Student: A phenylalanine on a helix of our target, a deaminase, sits near a run of acidic loop residues. What does a binder need to fit there?

The target sequence is: MGRILFDTATSINGWIADEHNSLDWLFVVDGGDHPDEGLFPDGATVLVEGSTTYQWVLDHDDILHHPEKWQDFHGSRPAFVFTTRRLPRPEGADVRFVSGAVTDHIGAIREAAGDGDIWVVGGGDLAGQFLDAGLLDQIALSVAPVALTGGAPLLPRRLESDRLRLVSAQAHGQFARLLYDVVR

The starting 91-residue minibinder is: MPYSDYSPEEREEAERVAYEALQEEAERGGPGAKRLAAELSELLEAIKENPEDKELRMQFRKTIFKAFTSGFSSKNLAPVVELFNMMVGRR

Tutor: That residue is F27. The binder's helix 3 lies across it and target F73, with helices 2 and 4 alongside. Every structure and effect here comes from a model's assessment of the interface, not from measurement. Each candidate is compared with the baseline, the best design so far, and changes always refer to binder residues.

Student: Take L36I, in helix 2. The leucine rests against target D72.

Tutor: It is predicted to impair binding. Isoleucine still touches D72, but binder M58 and R61 lose packing against target F27. Branching nearer the backbone may alter how the binder sits.

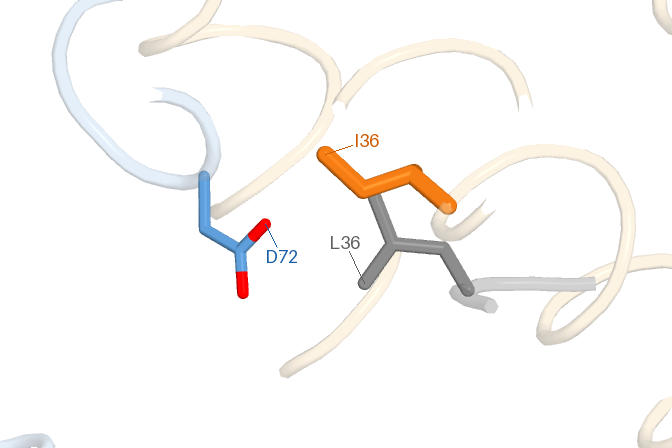
L36I beside target D72, with the old side chain gray, the new one orange and target residues blue. The close-ups each come from a single predicted structure, whose polar contacts are dashed; the text goes by what most predictions agree on, which may be fewer bonds.

Student: What about F68Y in helix 3, where the ring lies against target P35 and F40?

Tutor: The modelled interaction gets stronger, so this becomes the baseline. Tyrosine keeps both partners and adds target L39, while binder F65 reaches target W56. The site seems to accommodate a slightly longer aromatic with a polar tip.

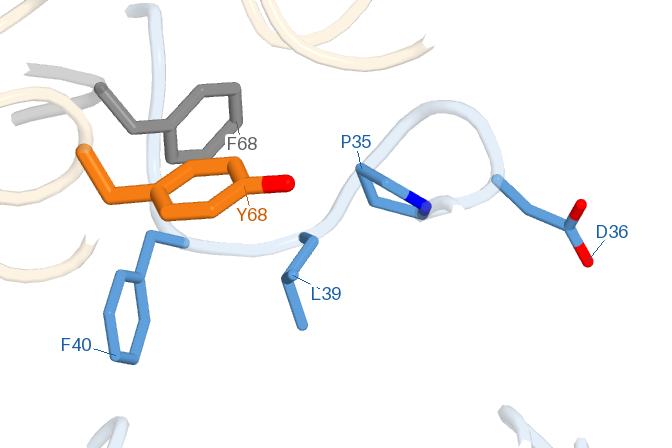
F68Y with target P35, D36, L39 and F40.

Student: And F65L+N85F? F65, in helix 3, contacts target F27, F40, W56 and F73. N85, in helix 4, only grazes target G32, D33 and H34.

Tutor: The pair is predicted to be harmful. The binder shifts, with L65 touching target D36 and F40, and F85 lying against D33, H34 and P35. Losing a ring from the aromatic cluster is a plausible cause, but either change could contribute.

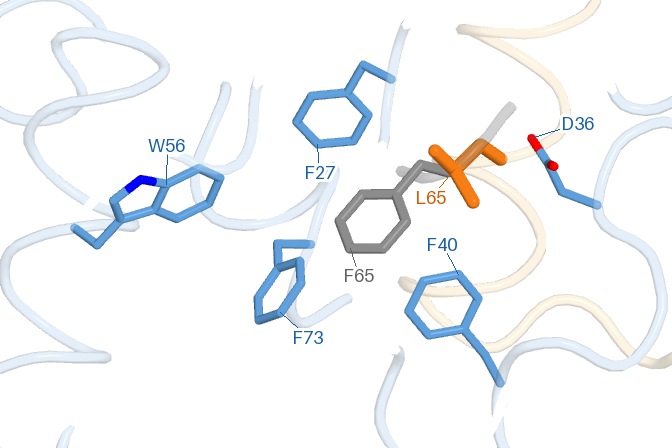
F65L with target F27, D36, F40, W56 and F73.

Student: M58D+R61Y alters helix 3 twice. M58 touches target D24, F27 and V28. R61 packs against target F27, hydrogen-bonds to the F27 and V29 backbone, and forms a salt bridge with D30.

Tutor: This candidate is much less likely to bind, by the model. D58 finds no lasting partner, and Y61 hydrogen-bonds to target D30 and G31 but offers no salt bridge. Lost hydrophobic packing and a more negative surface may both matter.

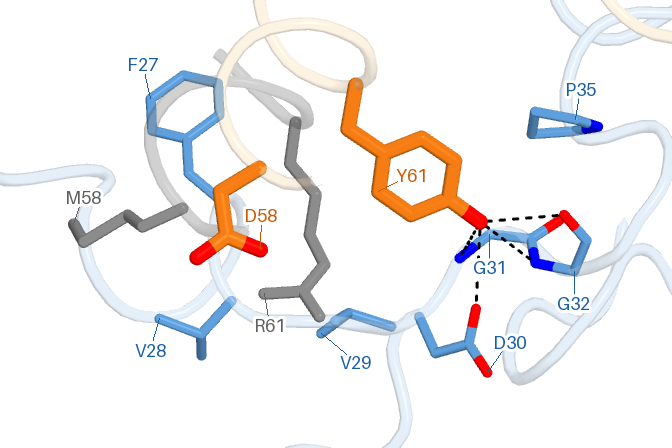
M58D+R61Y near target F27, V28, V29, D30 and G31.

Student: What if L36D puts an aspartate where leucine meets target D72?

Tutor: It is predicted to be strongly deleterious, and the model cannot place the binder reliably. Replacing a hydrophobic contact with a like charge could explain that, though there are no dependable contacts to check.

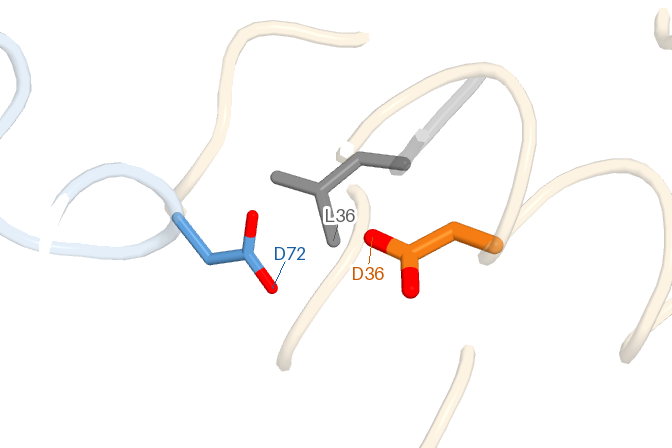
L36D with target D72.

Student: How about L36F+F65E, changing both that leucine by target D72 and the ring among the target's aromatics?

Tutor: The modelled interaction gets far weaker, again without a trustworthy arrangement. A carboxylate among aromatic rings is probably costly, and F36 may be too bulky, but their effects cannot be separated.

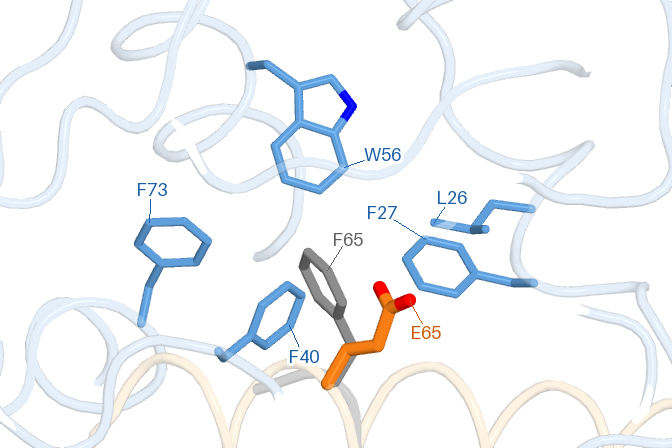
F65E laid onto the baseline's pose, with target L26, F27, F40, W56 and F73.

Student: In helix 4, A78 touches target P35. What does A78I do?

Tutor: It is predicted to be neutral, so the baseline stays. Isoleucine touches the same proline, suggesting room for a larger side chain but little to gain.

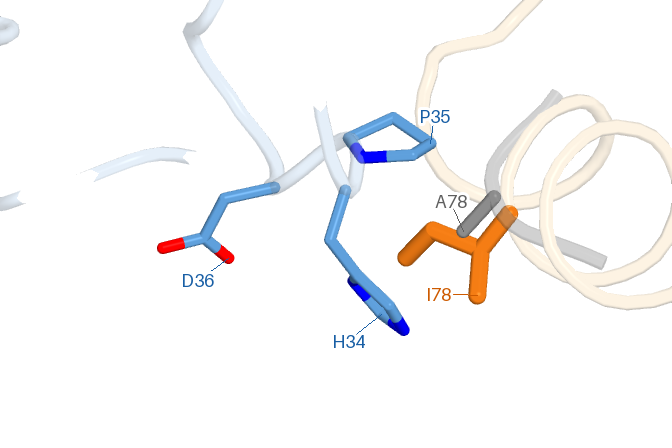
A78I with target H34, P35 and D36.

Student: R35K keeps a positive charge in helix 2. The arginine forms a salt bridge with target D72, lies against E68 and hydrogen-bonds to its backbone.

Tutor: It is predicted to impair binding severely, and the binder's placement becomes uncertain. Charge alone seems insufficient. Arginine's broad guanidinium group may span these partners in a way that lysine's single amino group cannot.

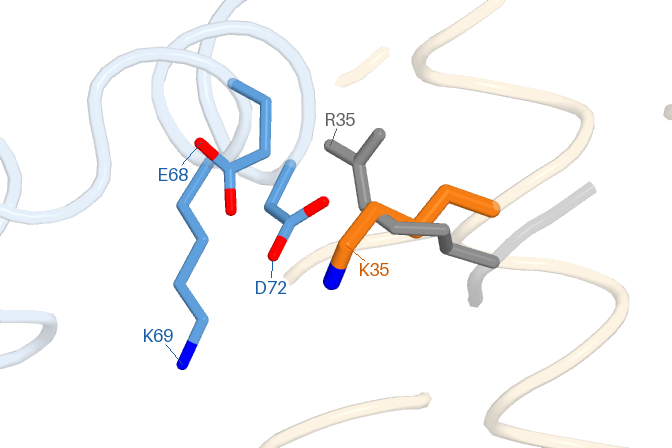
R35K with target E68, K69 and D72.

Student: And P31Y, also in helix 2? The proline only brushes target Q71.

Tutor: This one is less likely to bind, by the model. Tyrosine settles against target E68, while binder R35 loses its packing there. The new ring may be displacing a more useful contact.

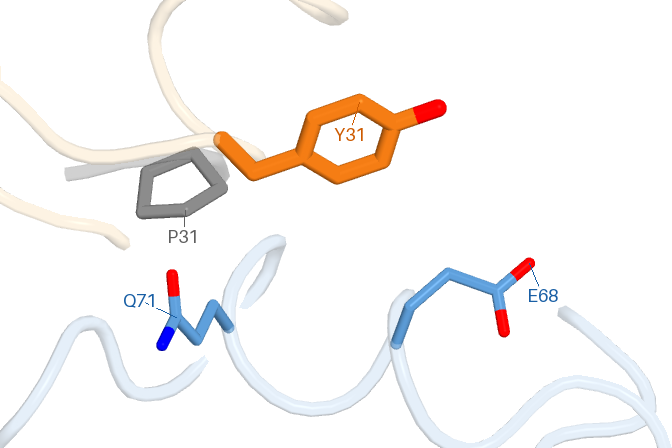
P31Y with target E68 and Q71.

Student: What happens with S70N in helix 3? The serine touches target D72, and its backbone hydrogen-bonds to that of target F73.

Tutor: It is predicted to improve binding greatly and joins the baseline. Asparagine keeps the F73 link and adds hydrogen bonds to the backbone of target Q71 and D72. Its longer amide side chain probably reaches carbonyls that serine cannot, outweighing the loss of binder K66's salt bridge to D72.

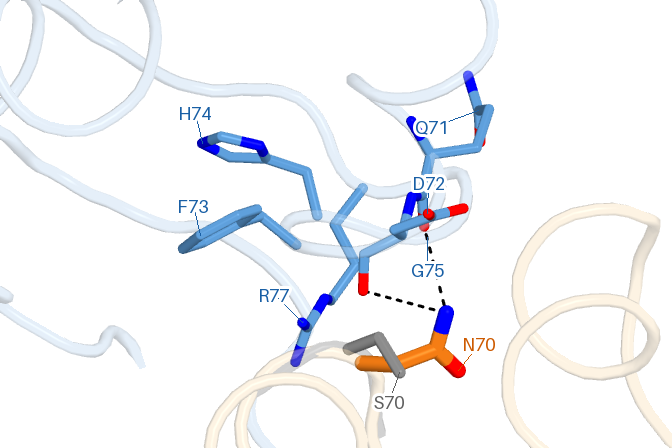
S70N with target Q71, D72, F73 and R77.

Student: Consider R61L. The arginine now packs against target V29 and D30, with its D30 salt bridge and its bonds to the F27 and V29 backbone.

Tutor: The modelled interaction gets much weaker. Leucine makes only glancing contact with target F27. Being shorter and nonpolar, it cannot supply those bonds, which likely anchor this part of helix 3.

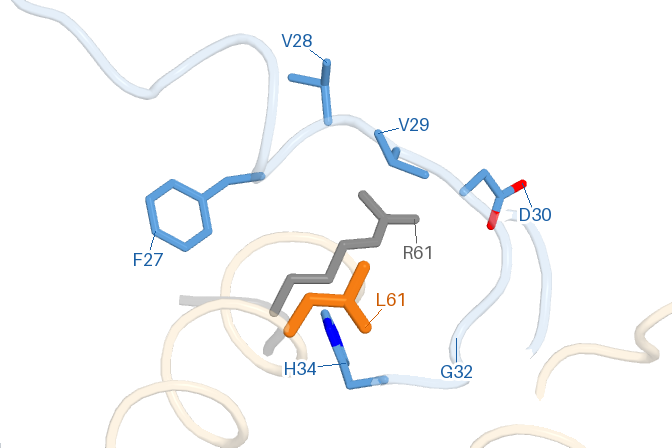
R61L with target F27, V28, V29 and D30.

Student: What of L36R, setting a positive charge where leucine touches target D72?

Tutor: It is predicted to be very harmful. The salt bridge does form, but binder N70 loses its bond to the D72 backbone and binder R35 its packing against target E68. With isoleucine and aspartate also unfavorable, leucine's particular shape seems to suit this spot.

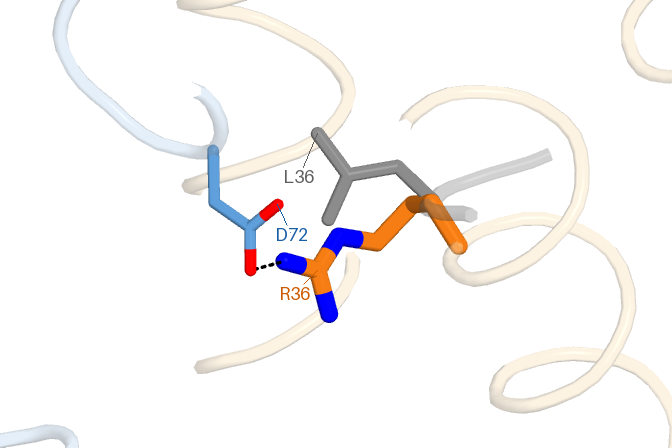
L36R with target D72.

Student: R61E reverses the charge of the arginine that holds target D30 and the nearby backbone. How does it fare?

Tutor: The candidate is far less likely to bind, by the model. Glutamate touches target F27 but makes none of the arginine's polar links. It cannot donate side-chain hydrogen bonds to carbonyls, and D30 probably repels it.

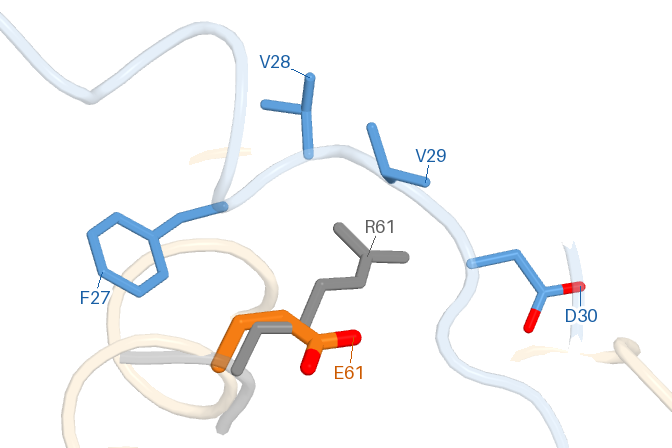
R61E with target F27, V28, V29 and D30.

Student: And T69M+R90S? T69, in helix 3, touches target F73 and W119, and its backbone bonds to target R77. R90, in the tail, has no stable partner.

Tutor: Together they are predicted to be harmless, with no real gain, so neither is kept. Methionine preserves the threonine's contacts and serine just skims target G31, which fits an interface that changes little.

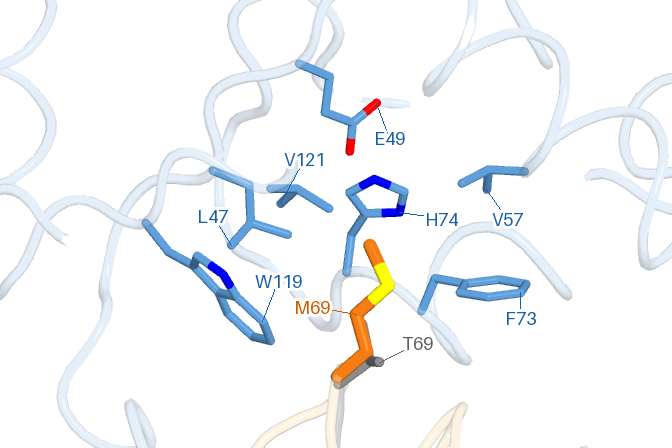
T69M with target F73, W119 and V121.

Student: What about R61K+A78I? R61 holds target D30 and the F27 and V29 backbone, while A78 now touches target H34.

Tutor: The pair is predicted to be deleterious. Lysine bonds to the backbone of target V29 and G31 but lacks the D30 salt bridge, and I78 touches target P35. Since A78I alone is predicted to be neutral on an earlier baseline, lysine is the likelier cause.

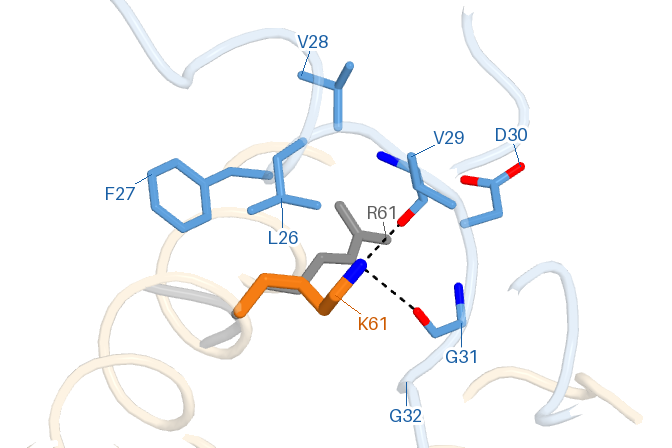
R61K with target F27, V29, D30, G31 and G32.

Student: S74, in helix 4, has only faint contact with target D36, E37, G38 and D42. What comes of S74R?

Tutor: It is predicted to impair binding sharply. Arginine packs against target D36, E37 and F40 and bonds to the F40 backbone, but forms no salt bridge, and binder A78 loses target H34. Crowding is possible, though the contacts do not clearly explain so large an effect.

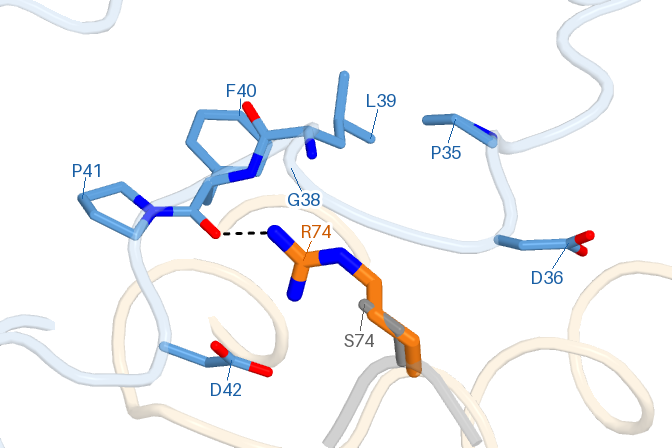
S74R with target D36, G38, F40 and D42.

Student: How does M58I+T69M do? M58 lies against target D24, F27 and V28, and T69 against target F73 and W119, with its backbone bond to R77.

Tutor: It is predicted to be beneficial, and both changes are kept. I58 touches target F27 and V28, M69 retains F73 and the R77 bond, and binder F65 gains target L26. The compact isoleucine may seat helix 3 better, but neither change appears alone in any candidate, so the credit belongs to the pair.

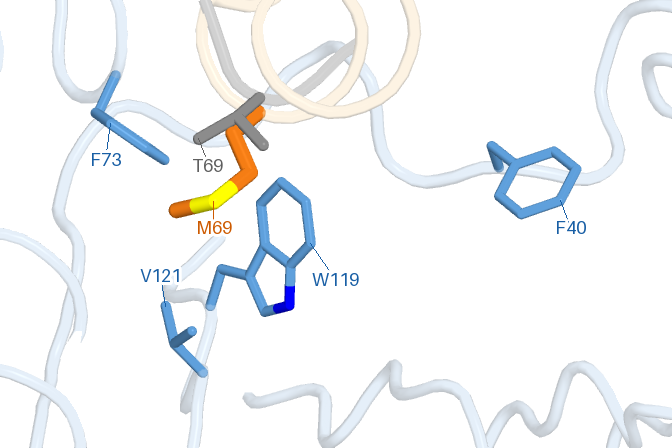
T69M with target F40, F73, W119 and V121.

Student: Which design comes out best overall?

Tutor: The one carrying M58I+F68Y+T69M+S70N. It is predicted to bind far better than the starting design, with a confidently modelled interface.

Its sequence is: MPYSDYSPEEREEAERVAYEALQEEAERGGPGAKRLAAELSELLEAIKENPEDKELRIQFRKTIFKAYMNGFSSKNLAPVVELFNMMVGRR

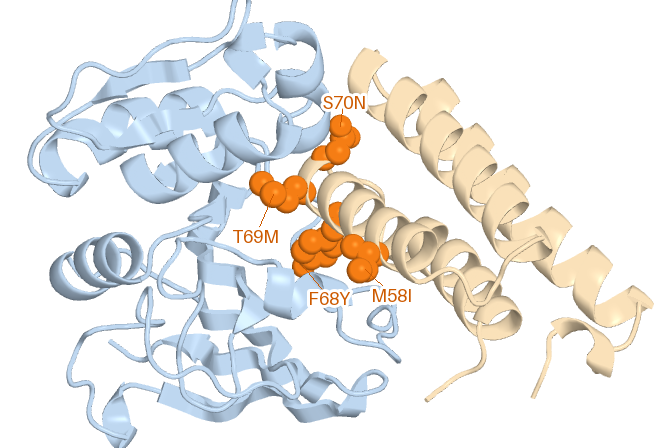
The final complex, with the target pale blue, the binder pale orange and side chains that differ from the start as orange spheres.

Student: So what does this target want from a binder?

Tutor: The predictions favor a hydrophobic center held by well-placed polar contacts. On binder helix 3, they favor an aromatic ring at 65, among target L26, F27, W56 and F73, and hydrophobic side chains at 58 and 69, although the evidence for these comes from paired changes. Tyrosine suits 68, where in the final model it touches target F40 and W119 and hydrogen-bonds to D7.

Around that center, they favor arginine at 61 for target D30 and the neighboring backbone, arginine at 35 for target E68 and D72, and asparagine at 70 for the backbone of target Q71 and D72. Leucine is preferred at 36, while 78 tolerates alanine or isoleucine.

They disfavor acidic residues at 36 and 61, lysine as a stand-in for either anchoring arginine, and tyrosine at 31. Acidic as the site is, they also disfavor extra arginines at 36 or 74, so a positive charge seems useful only where its shape fits too.